# Fitting an antibody to holo-[acyl-carrier-protein] synthase

Holo-[acyl-carrier-protein] synthase activates acyl carrier protein by attaching its phosphopantetheine arm. The target here was the enzyme from Eubacteriales, and the site was a mostly helical surface where lysines and arginines lay beside hydrophobic side chains.

Target sequence: MIGVDMVEIERIKKLIEKNERFIERNFSEKERILFREKANPLQSISANFAGKEAVSKVFGTGIRGFNLNDISIERDDLGKPIVVLYNGALEQARRQRIQRVELSLSHTSEHAIAFAIAIFETT

Starting antibody Fv: VH: QVQLVQSGAEVKKPGASVKVSCKASGYDITLDLIHWVRQAPGQGLEWMGEILPLLGFTNYNEKFNTRVTMTRDTSTSTVYMELSSLRSEDTAVYYCVLGAGSRSSSAFDYWGQGTTVTVSS VL: DIQLTQSPSFLSASVGDRVTITCSASTSVKYVEWYQQKPGKAPKLLIYTTSNLQSGVPSRFSGSGSGTEFTLTISSLQPEDFATYYCHQDSSKSATFGQGTKLEIK

A model of the two together, with the target as the first chain:
Amino acid sequence: MIGVDMVEIERIKKLIEKNERFIERNFSEKERILFREKANPLQSISANFAGKEAVSKVFGTGIRGFNLNDISIERDDLGKPIVVLYNGALEQARRQRIQRVELSLSHTSEHAIAFAIAIFETT
Amino acid sequence: QVQLVQSGAEVKKPGASVKVSCKASGYDITLDLIHWVRQAPGQGLEWMGEILPLLGFTNYNEKFNTRVTMTRDTSTSTVYMELSSLRSEDTAVYYCVLGAGSRSSSAFDYWGQGTTVTVSS
Amino acid sequence: DIQLTQSPSFLSASVGDRVTITCSASTSVKYVEWYQQKPGKAPKLLIYTTSNLQSGVPSRFSGSGSGTEFTLTISSLQPEDFATYYCHQDSSKSATFGQGTKLEIK
Repeated sequence: MIGVDMVEIERIKKLIEKNERFIERNFSEKERILFREKANPLQSISANFAGKEAVSKVFGTGIRGFNLNDISIERDDLGKPIVVLYNGALEQARRQRIQRVELSLSHTSEHAIAFAIAIFETT
Repeated sequence: QVQLVQSGAEVKKPGASVKVSCKASGYDITLDLIHWVRQAPGQGLEWMGEILPLLGFTNYNEKFNTRVTMTRDTSTSTVYMELSSLRSEDTAVYYCVLGAGSRSSSAFDYWGQGTTVTVSS
Repeated sequence: DIQLTQSPSFLSASVGDRVTITCSASTSVKYVEWYQQKPGKAPKLLIYTTSNLQSGVPSRFSGSGSGTEFTLTISSLQPEDFATYYCHQDSSKSATFGQGTKLEIK
């Protein structure tokens, strides 16, 4: 299953500016550490938002039975995005026999885009 | 001139579902989170969850996570809260709330008029 | 989850009294909000971000505190102040309210 999402960075900026606790509530601790390490985290925040939406579309159920911070968009040592699922999101993936979700992120100055694909269990 | 207008009172049987609407006027709901708070008769306030209308993302109180669904229709400036598998303890007034202040969405300065949901067996 | 415990749960006072309501958090929180609710009505925001007075709220209301202990003070109680008061925090994954303090006329 495939999910695609795109977000306008300026709208994410306005949302963050009005909602001081929004980052703390909707992003995992590892994601928040990633953002604090950047001088200008807005593109990374926007890309991770698009990533969470794309991953939720892979499930096909929308965001039901889990919270947004249960989908953690992290980076490996080379900067490649890694999807880590927790709690209800992990349980949803297990019910659908999804082994993992692969993710690609990109952006312009105005938009962030995410592409997610499920890798299913084989036996 | 921000106003939140909710759908009317509901009477339900145990096991049914209820869907409450909340229409905003005088405000662009895509700029903020919209929350749902309930209050059982003679009881305190209980936060149920929030929705980000811009993207449709939700964050639910764990107590309700398996039974609550929040949705939106940005074209009509409306959000919805649906609570399934109703029990008598779900009898309450349900409020949609908005923090329209420039600094914090957690400071709930606009409340809907409330929707009374009665669950009787 | 962060638990908020208000003290006292019930308070009887006279017009003109100075009233203090305490909100204790089970772990440190950044800010609390205070709300006033009268019977049959939705809550009304009084104080946001611990100490900031909401527009249209009389200056006899004030908020203070930090960490795990927060207070709402009414410097000279008026007849319209008899209501139930709630503290609220939003620094965890779930927002929480205190159990409420009912303030009645003596």

Every structure, and every call on whether a change helped, hurt or preserved binding, came from computation rather than measurement. Antibody residues are marked VH or VL, unmarked residues belong to the target, and numbering runs sequentially along each chain.

## The loops around the basic and hydrophobic patches

Trial 1 combined VH G101A and VH S105N in CDR-H3. The glycine had grazed K18, while the serine had made a backbone hydrogen bond with K18 and both bonded to and rested against N19. With these changes, affinity was predicted to decrease. The variant could not be placed reliably on the target, so neither change could be singled out.

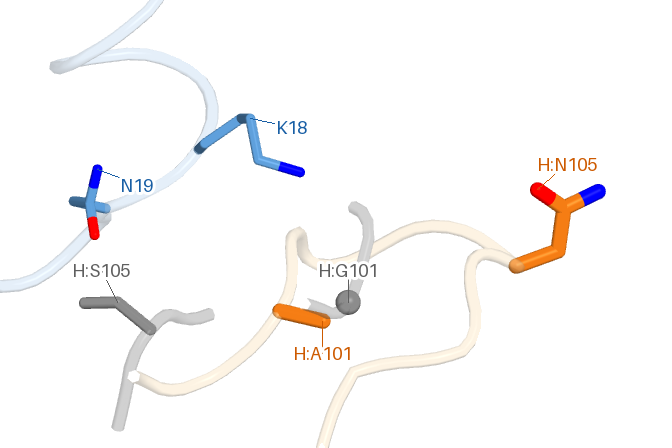
VH S105N and VH G101A are laid onto the earlier pose, with old side chains in gray, new ones in orange, and target residues K18 and N19 in blue. In every panel, a dashed line is a polar contact in that particular model; the discussion ignores those that don't recur across predictions.

Trial 2 made four changes: VH Y27Q, VH F57W, VH T58Q and VL D90N. The tyrosine had hydrogen-bonded to K18, the phenylalanine had lain against F49, E53 and L68, the threonine had brushed I63 and N67, and the aspartate had engaged R21 and R25. Modelled binding deteriorated versus the parent sequence, meaning the best design so far. No dependable pose emerged to show why.

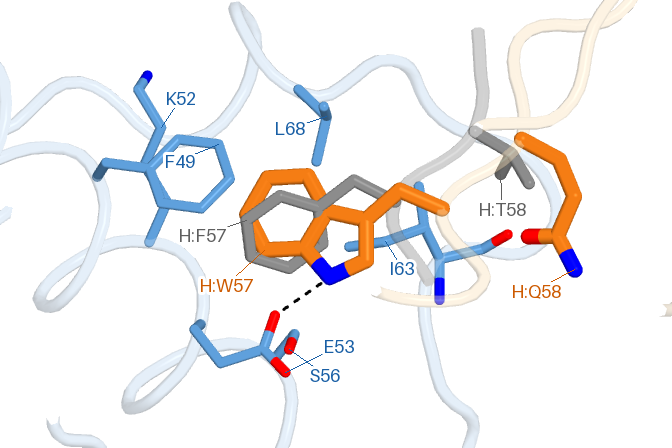
VH F57W and VH T58Q are shown with target residues F49, E53, I63 and L68.

Trial 3 tested VL D90G alone. This CDR-L3 aspartate had formed a salt bridge with R25 and met R21 through packing and a backbone hydrogen bond. The change weakened predicted affinity, and the starting design remained the parent sequence. The pose was again uncertain, but glycine plausibly loosened the loop while removing a negative charge beside two arginines.

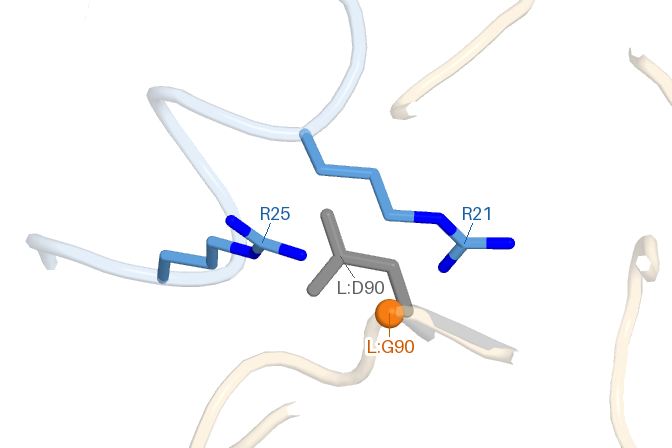
VL D90G is shown with target residues R21 and R25.

## CDR-H1, CDR-L3 and the polar surface

Trial 4 paired VH L33Y with VL K93I. Both old residues had made only glancing contacts, the leucine with N19 and the lysine with R25 and N69. Built from the parent sequence, this variant was predicted to be the stronger binder, and both changes were kept.

The tyrosine lay against N19 and R25 and hydrogen-bonded to N26, while the isoleucine only skimmed N67. Elsewhere, VH R103 gained contact with E20, and the losses included the VL D90 salt bridge to R25. A broad ring tipped with a hydroxyl seemed suited to this polar surface, although the trial could not divide the credit.

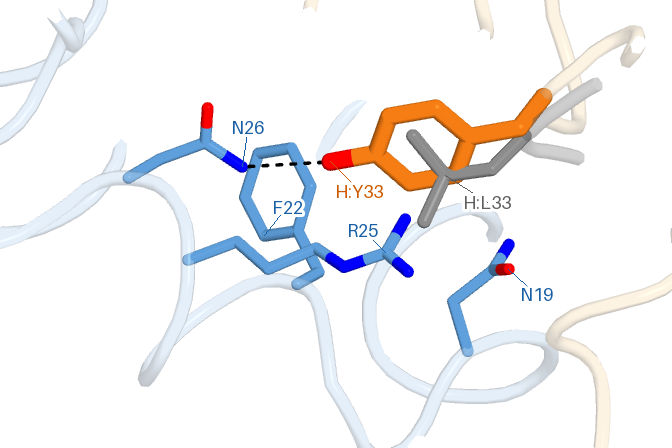
VH L33Y is shown with target residues N19, F22, R25 and N26.

## CDR-H2 and the hydrophobic patch

Trial 5 introduced VH F57L, replacing a ring that had pressed against F49, E53, I63 and L68. With leucine there, affinity was expected to increase, and the change was carried forward.

The leucine kept F49 and L68 and reached F22 and N26 as the antibody shifted. VH L31 settled against L15 and K18, and VH D32 formed a salt bridge with K18, while two polar contacts with R11 disappeared. The smaller side chain probably allowed a better overall seating while still covering hydrophobic surface.

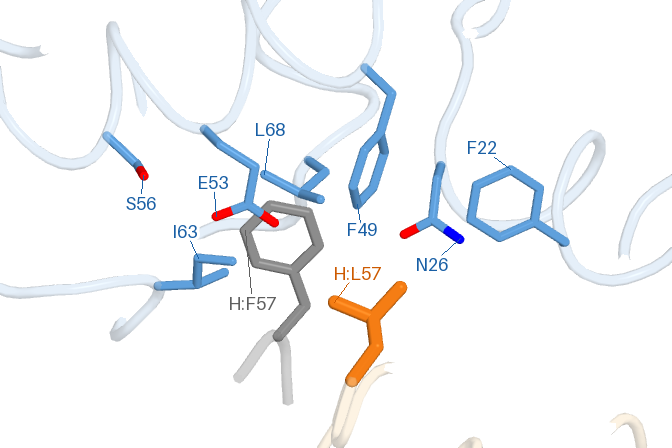
VH F57L is shown with target residues including F22, N26, F49 and L68.

Trial 6 tried VH L54R, at a leucine that had leaned on R11. Computed binding fell below that of the parent sequence. The arginine made a salt bridge with E53, but in a different pose. A positive charge was probably unwelcome beside R11, and the new ion pair apparently did not repay the rearrangement.

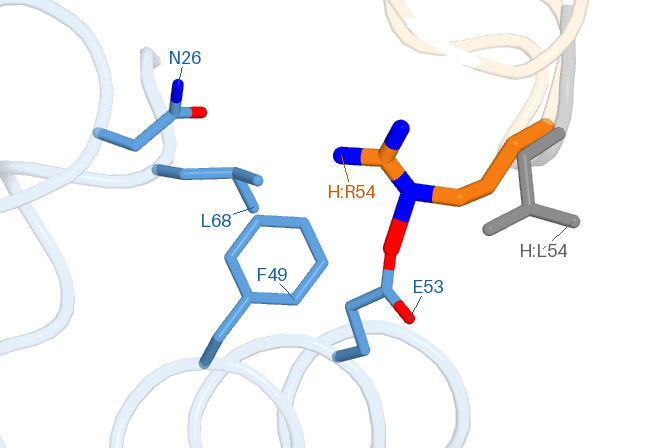
VH L54R is shown with target residues N26, F49, E53 and L68, with the old binder laid onto the new pose.

## CDR-H3 and the stretch from K18 to R21

Trial 7 made VH A100L, at an alanine with no consistent target contact. The change improved predicted affinity and joined the parent sequence. The leucine had no lasting contact either, so direct packing did not explain the result. Nearby VH S102 gained a backbone hydrogen bond with K18, suggesting an effect on loop shape.

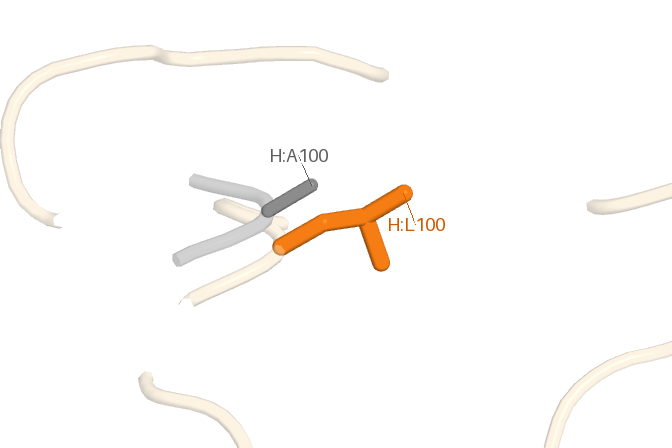
VH A100L is shown with no target residue close enough to be drawn.

Trial 8 combined VH G99S, VH G101A, VH S104P and VH S106G. VH G101 had lightly touched K18 and N19, VH S106 had grazed R21, and the other two had no regular partner. This variant was predicted to be a far stronger binder, and it became the parent sequence.

VH S99 hydrogen-bonded to R21, and VH A101 rested on N19 while pairing backbones with E20. The proline and the new glycine made only faint contacts. Packing grew at R11, R25 and R64, although two polar links to K18 and a salt bridge to R21 were lost. Moving the flexible glycines and adding a proline may have shaped the loop to fit, but the gain belonged to all four changes as a set.

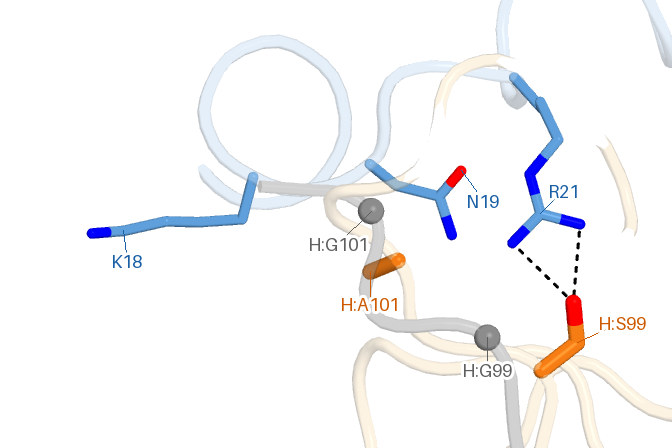
VH G101A and VH G99S are shown with target residues K18, N19 and R21.

## The VH loops along the helices

Trial 9 tested VH Y33H. The tyrosine had been lying across N19, R21 and R25 and hydrogen-bonding to N26. With histidine in its place, affinity was expected to drop. The new side chain offered only a hydrogen bond to N19, probably because it was too short to reach N26 or cover the arginines.

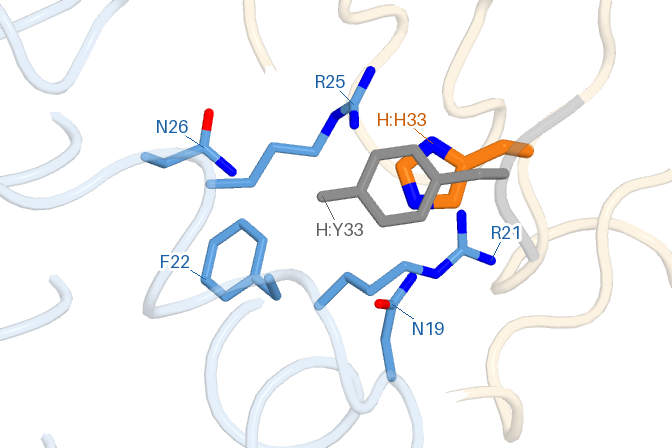
VH Y33H is shown with target residues N19, R21, F22, R25 and N26.

Trial 10 brought together VH L31Y, VH Y33T, VH N59D and VH G106D. The leucine had covered K14, L15 and K18 and made a backbone hydrogen bond to N19. The tyrosine had held N19, R21, R25 and N26, while the asparagine and glycine had brushed N67 and R21, respectively. Predicted binding deteriorated sharply versus the parent sequence. No trustworthy pose was found, so crowding at VH 31 and lost coverage at VH 33 remained only possible explanations.

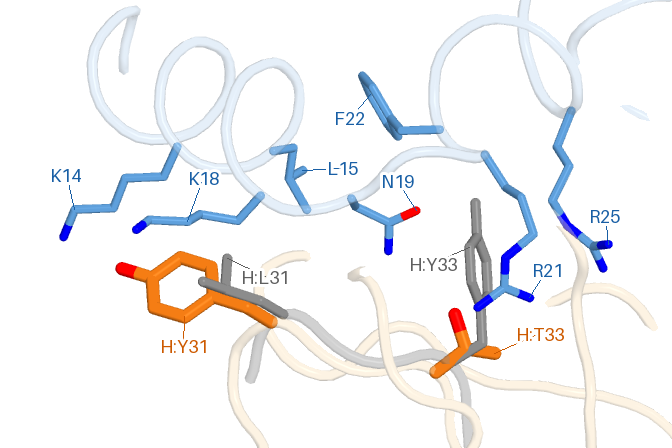
VH L31Y and VH Y33T are laid onto the earlier pose beside target residues including K14, L15, K18, N19 and R25.

Trial 11 paired VH L52I with VH A101S. The leucine had sat against L15 and F22, and the alanine had touched N19 and bonded to the E20 backbone. Together, the changes weakened computed affinity.

The isoleucine kept L15 but lost F22. The serine kept N19 but bonded to the backbone of K18 instead of E20, and VH Y33 slipped off R21. Either the altered branching or the added hydroxyl could have disturbed a close fit.

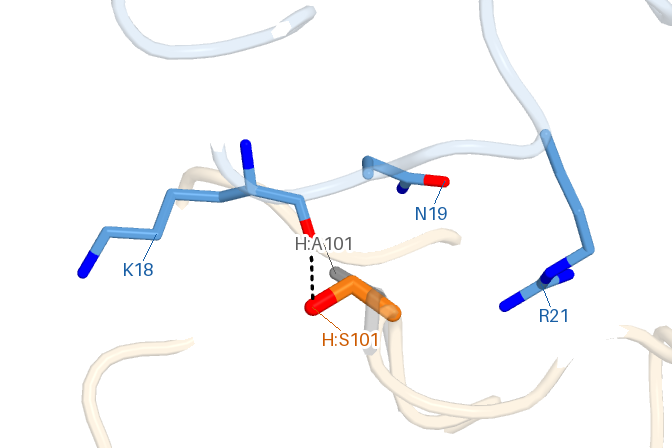
VH A101S is shown with target residues K18, N19 and R21.

Trial 12 made VH L31V, shortening the residue that had covered K14, L15 and K18. The variant was predicted to be about as strong a binder as the parent sequence, which stayed in place. Valine retained K14, L15 and the backbone hydrogen bond to N19. Its K18 contact disappeared, as did that between VH Y33 and R21, but VH L54 picked up K14. A smaller aliphatic side chain apparently sufficed here.

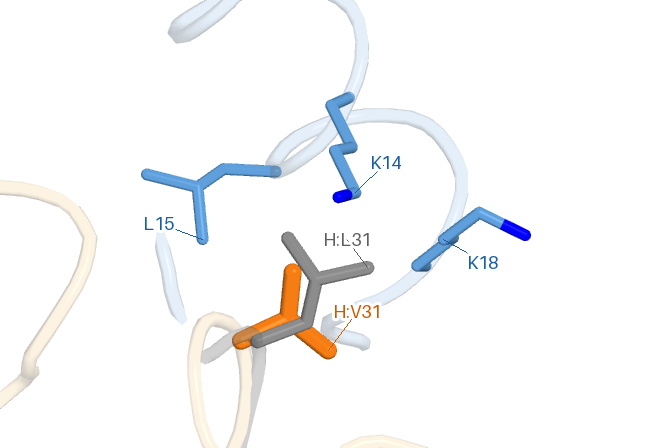
VH L31V is shown with target residues K14, L15 and K18.

## Across the hydrophobic patch and its polar neighbors

Trial 13 combined VH L57F and VH L100A, restoring two starting residues. VH L57 had nestled against F49 and L68, and VH L100 had by then acquired a backbone hydrogen bond to R21. With both reverted, affinity was predicted to decrease greatly.

The phenylalanine again contacted F49, E53, I63 and L68, while the alanine merely grazed K18. Older links to R11 and K18 returned, but VH L31 lost K14, L15 and N19. The ring's wider reach therefore came with a seemingly poorer fit elsewhere, consistent with the separate gains from these leucines in trials 5 and 7.

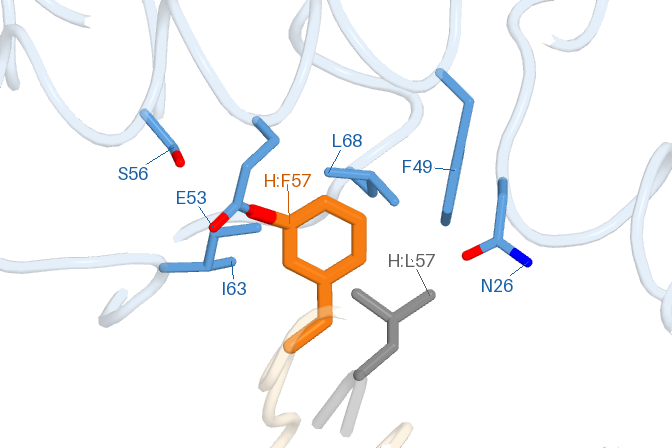
VH L57F is shown with target residues including F49, E53, I63 and L68.

Trial 14 made VH Y33L, VH L54F, VH L55F and VH L100I. The tyrosine had spanned N19, R21, R25 and N26. VH L54 and VH L55 had shared R11 and L15, with the latter also reaching F22 and F49, and VH L100 had made its backbone bond to R21. Modelled binding declined relative to the parent sequence.

VH L33 retained only R25, and VH I100 had no stable contact. Both phenylalanines found partners, with VH F55 reaching V7 and I12 but giving up R11 and F22. VH S99 and VH S105 lost backbone bonds to R21, although VL D90 gained a salt bridge to it. The losses probably outweighed the additions, with no single change clearly responsible.

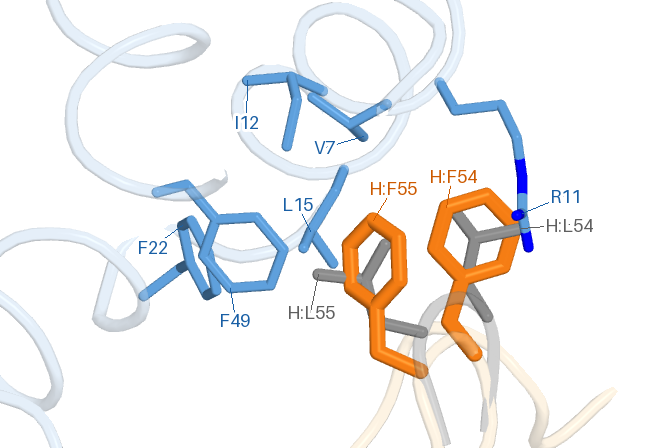
VH L55F and VH L54F are shown with target residues V7, R11, I12, L15, F22 and F49.

Trial 15 tested VH Y33L alone, replacing the same tyrosine that had contacted N19, R21, R25 and N26. The change weakened predicted affinity. Leucine again reached only R25, and VH L57 lost F49, while VH N59 gained a hydrogen bond to N67. As in trial 9, the likely cost was losing the tyrosine's combination of broad packing and a far-reaching hydroxyl.

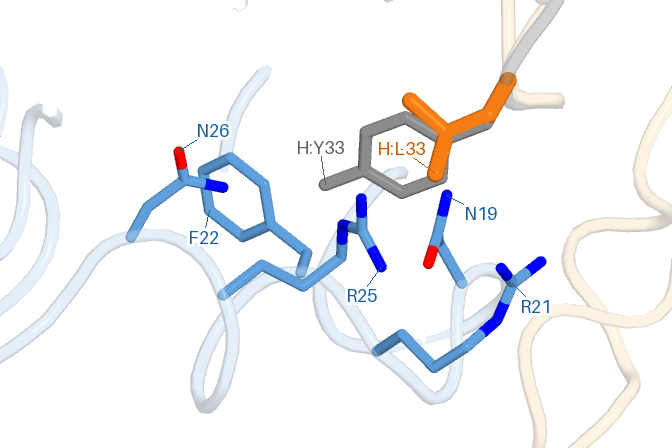
VH Y33L is shown with target residues N19, R21, F22, R25 and N26.

## The whole interface

The best design was the trial 8 variant, predicted to bind far better than the start and modelled with a confident interface. It carried L33Y, F57L, G99S, A100L, G101A, S104P and S106G in VH, plus K93I in VL.

Final sequence: VH: QVQLVQSGAEVKKPGASVKVSCKASGYDITLDYIHWVRQAPGQGLEWMGEILPLLGLTNYNEKFNTRVTMTRDTSTSTVYMELSSLRSEDTAVYYCVLSLASRPSGAFDYWGQGTTVTVSS VL: DIQLTQSPSFLSASVGDRVTITCSASTSVKYVEWYQQKPGKAPKLLIYTTSNLQSGVPSRFSGSGSGTEFTLTISSLQPEDFATYYCHQDSSISATFGQGTKLEIK

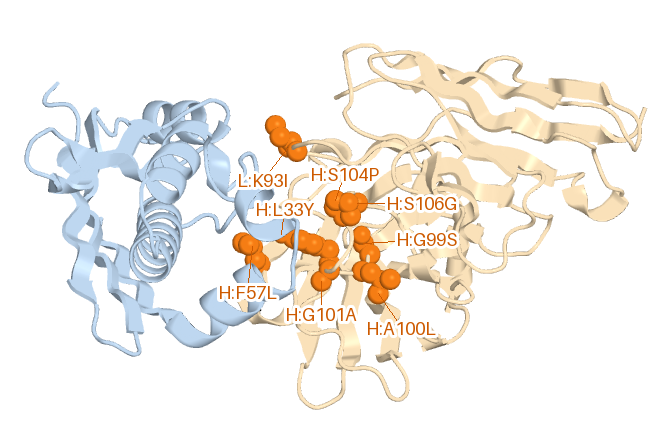
The final complex is shown with the target in pale blue, the binder in pale orange, and side chains that differ from the start as orange spheres.

The predictions favored leucines at VH 52, 54, 55 and 57, covering L15, F22, F49, L68 and neighboring R11. At VH 31, either leucine or valine served against K14 and L15. VH 33 preferred tyrosine, which lay across N19, R21 and R25 while bonding to N26.

In CDR-H3, the favored combination included VH S99, VH L100 and VH A101, in a loop that held E20 and R21 largely through backbone hydrogen bonds. The acidic VH E50 and VL D90 paired with R25, and the VH framework contacted R64.

The predictions argued against arginine at VH 54, phenylalanine at VH 57, alanine at VH 100, smaller replacements for VH Y33 and removing the acid at VL 90. Overall, they favored moderately sized aliphatic groups on the hydrophobic patch, a tyrosine on the adjoining polar surface, and hydrogen bond acceptors and acids around R21 and R25.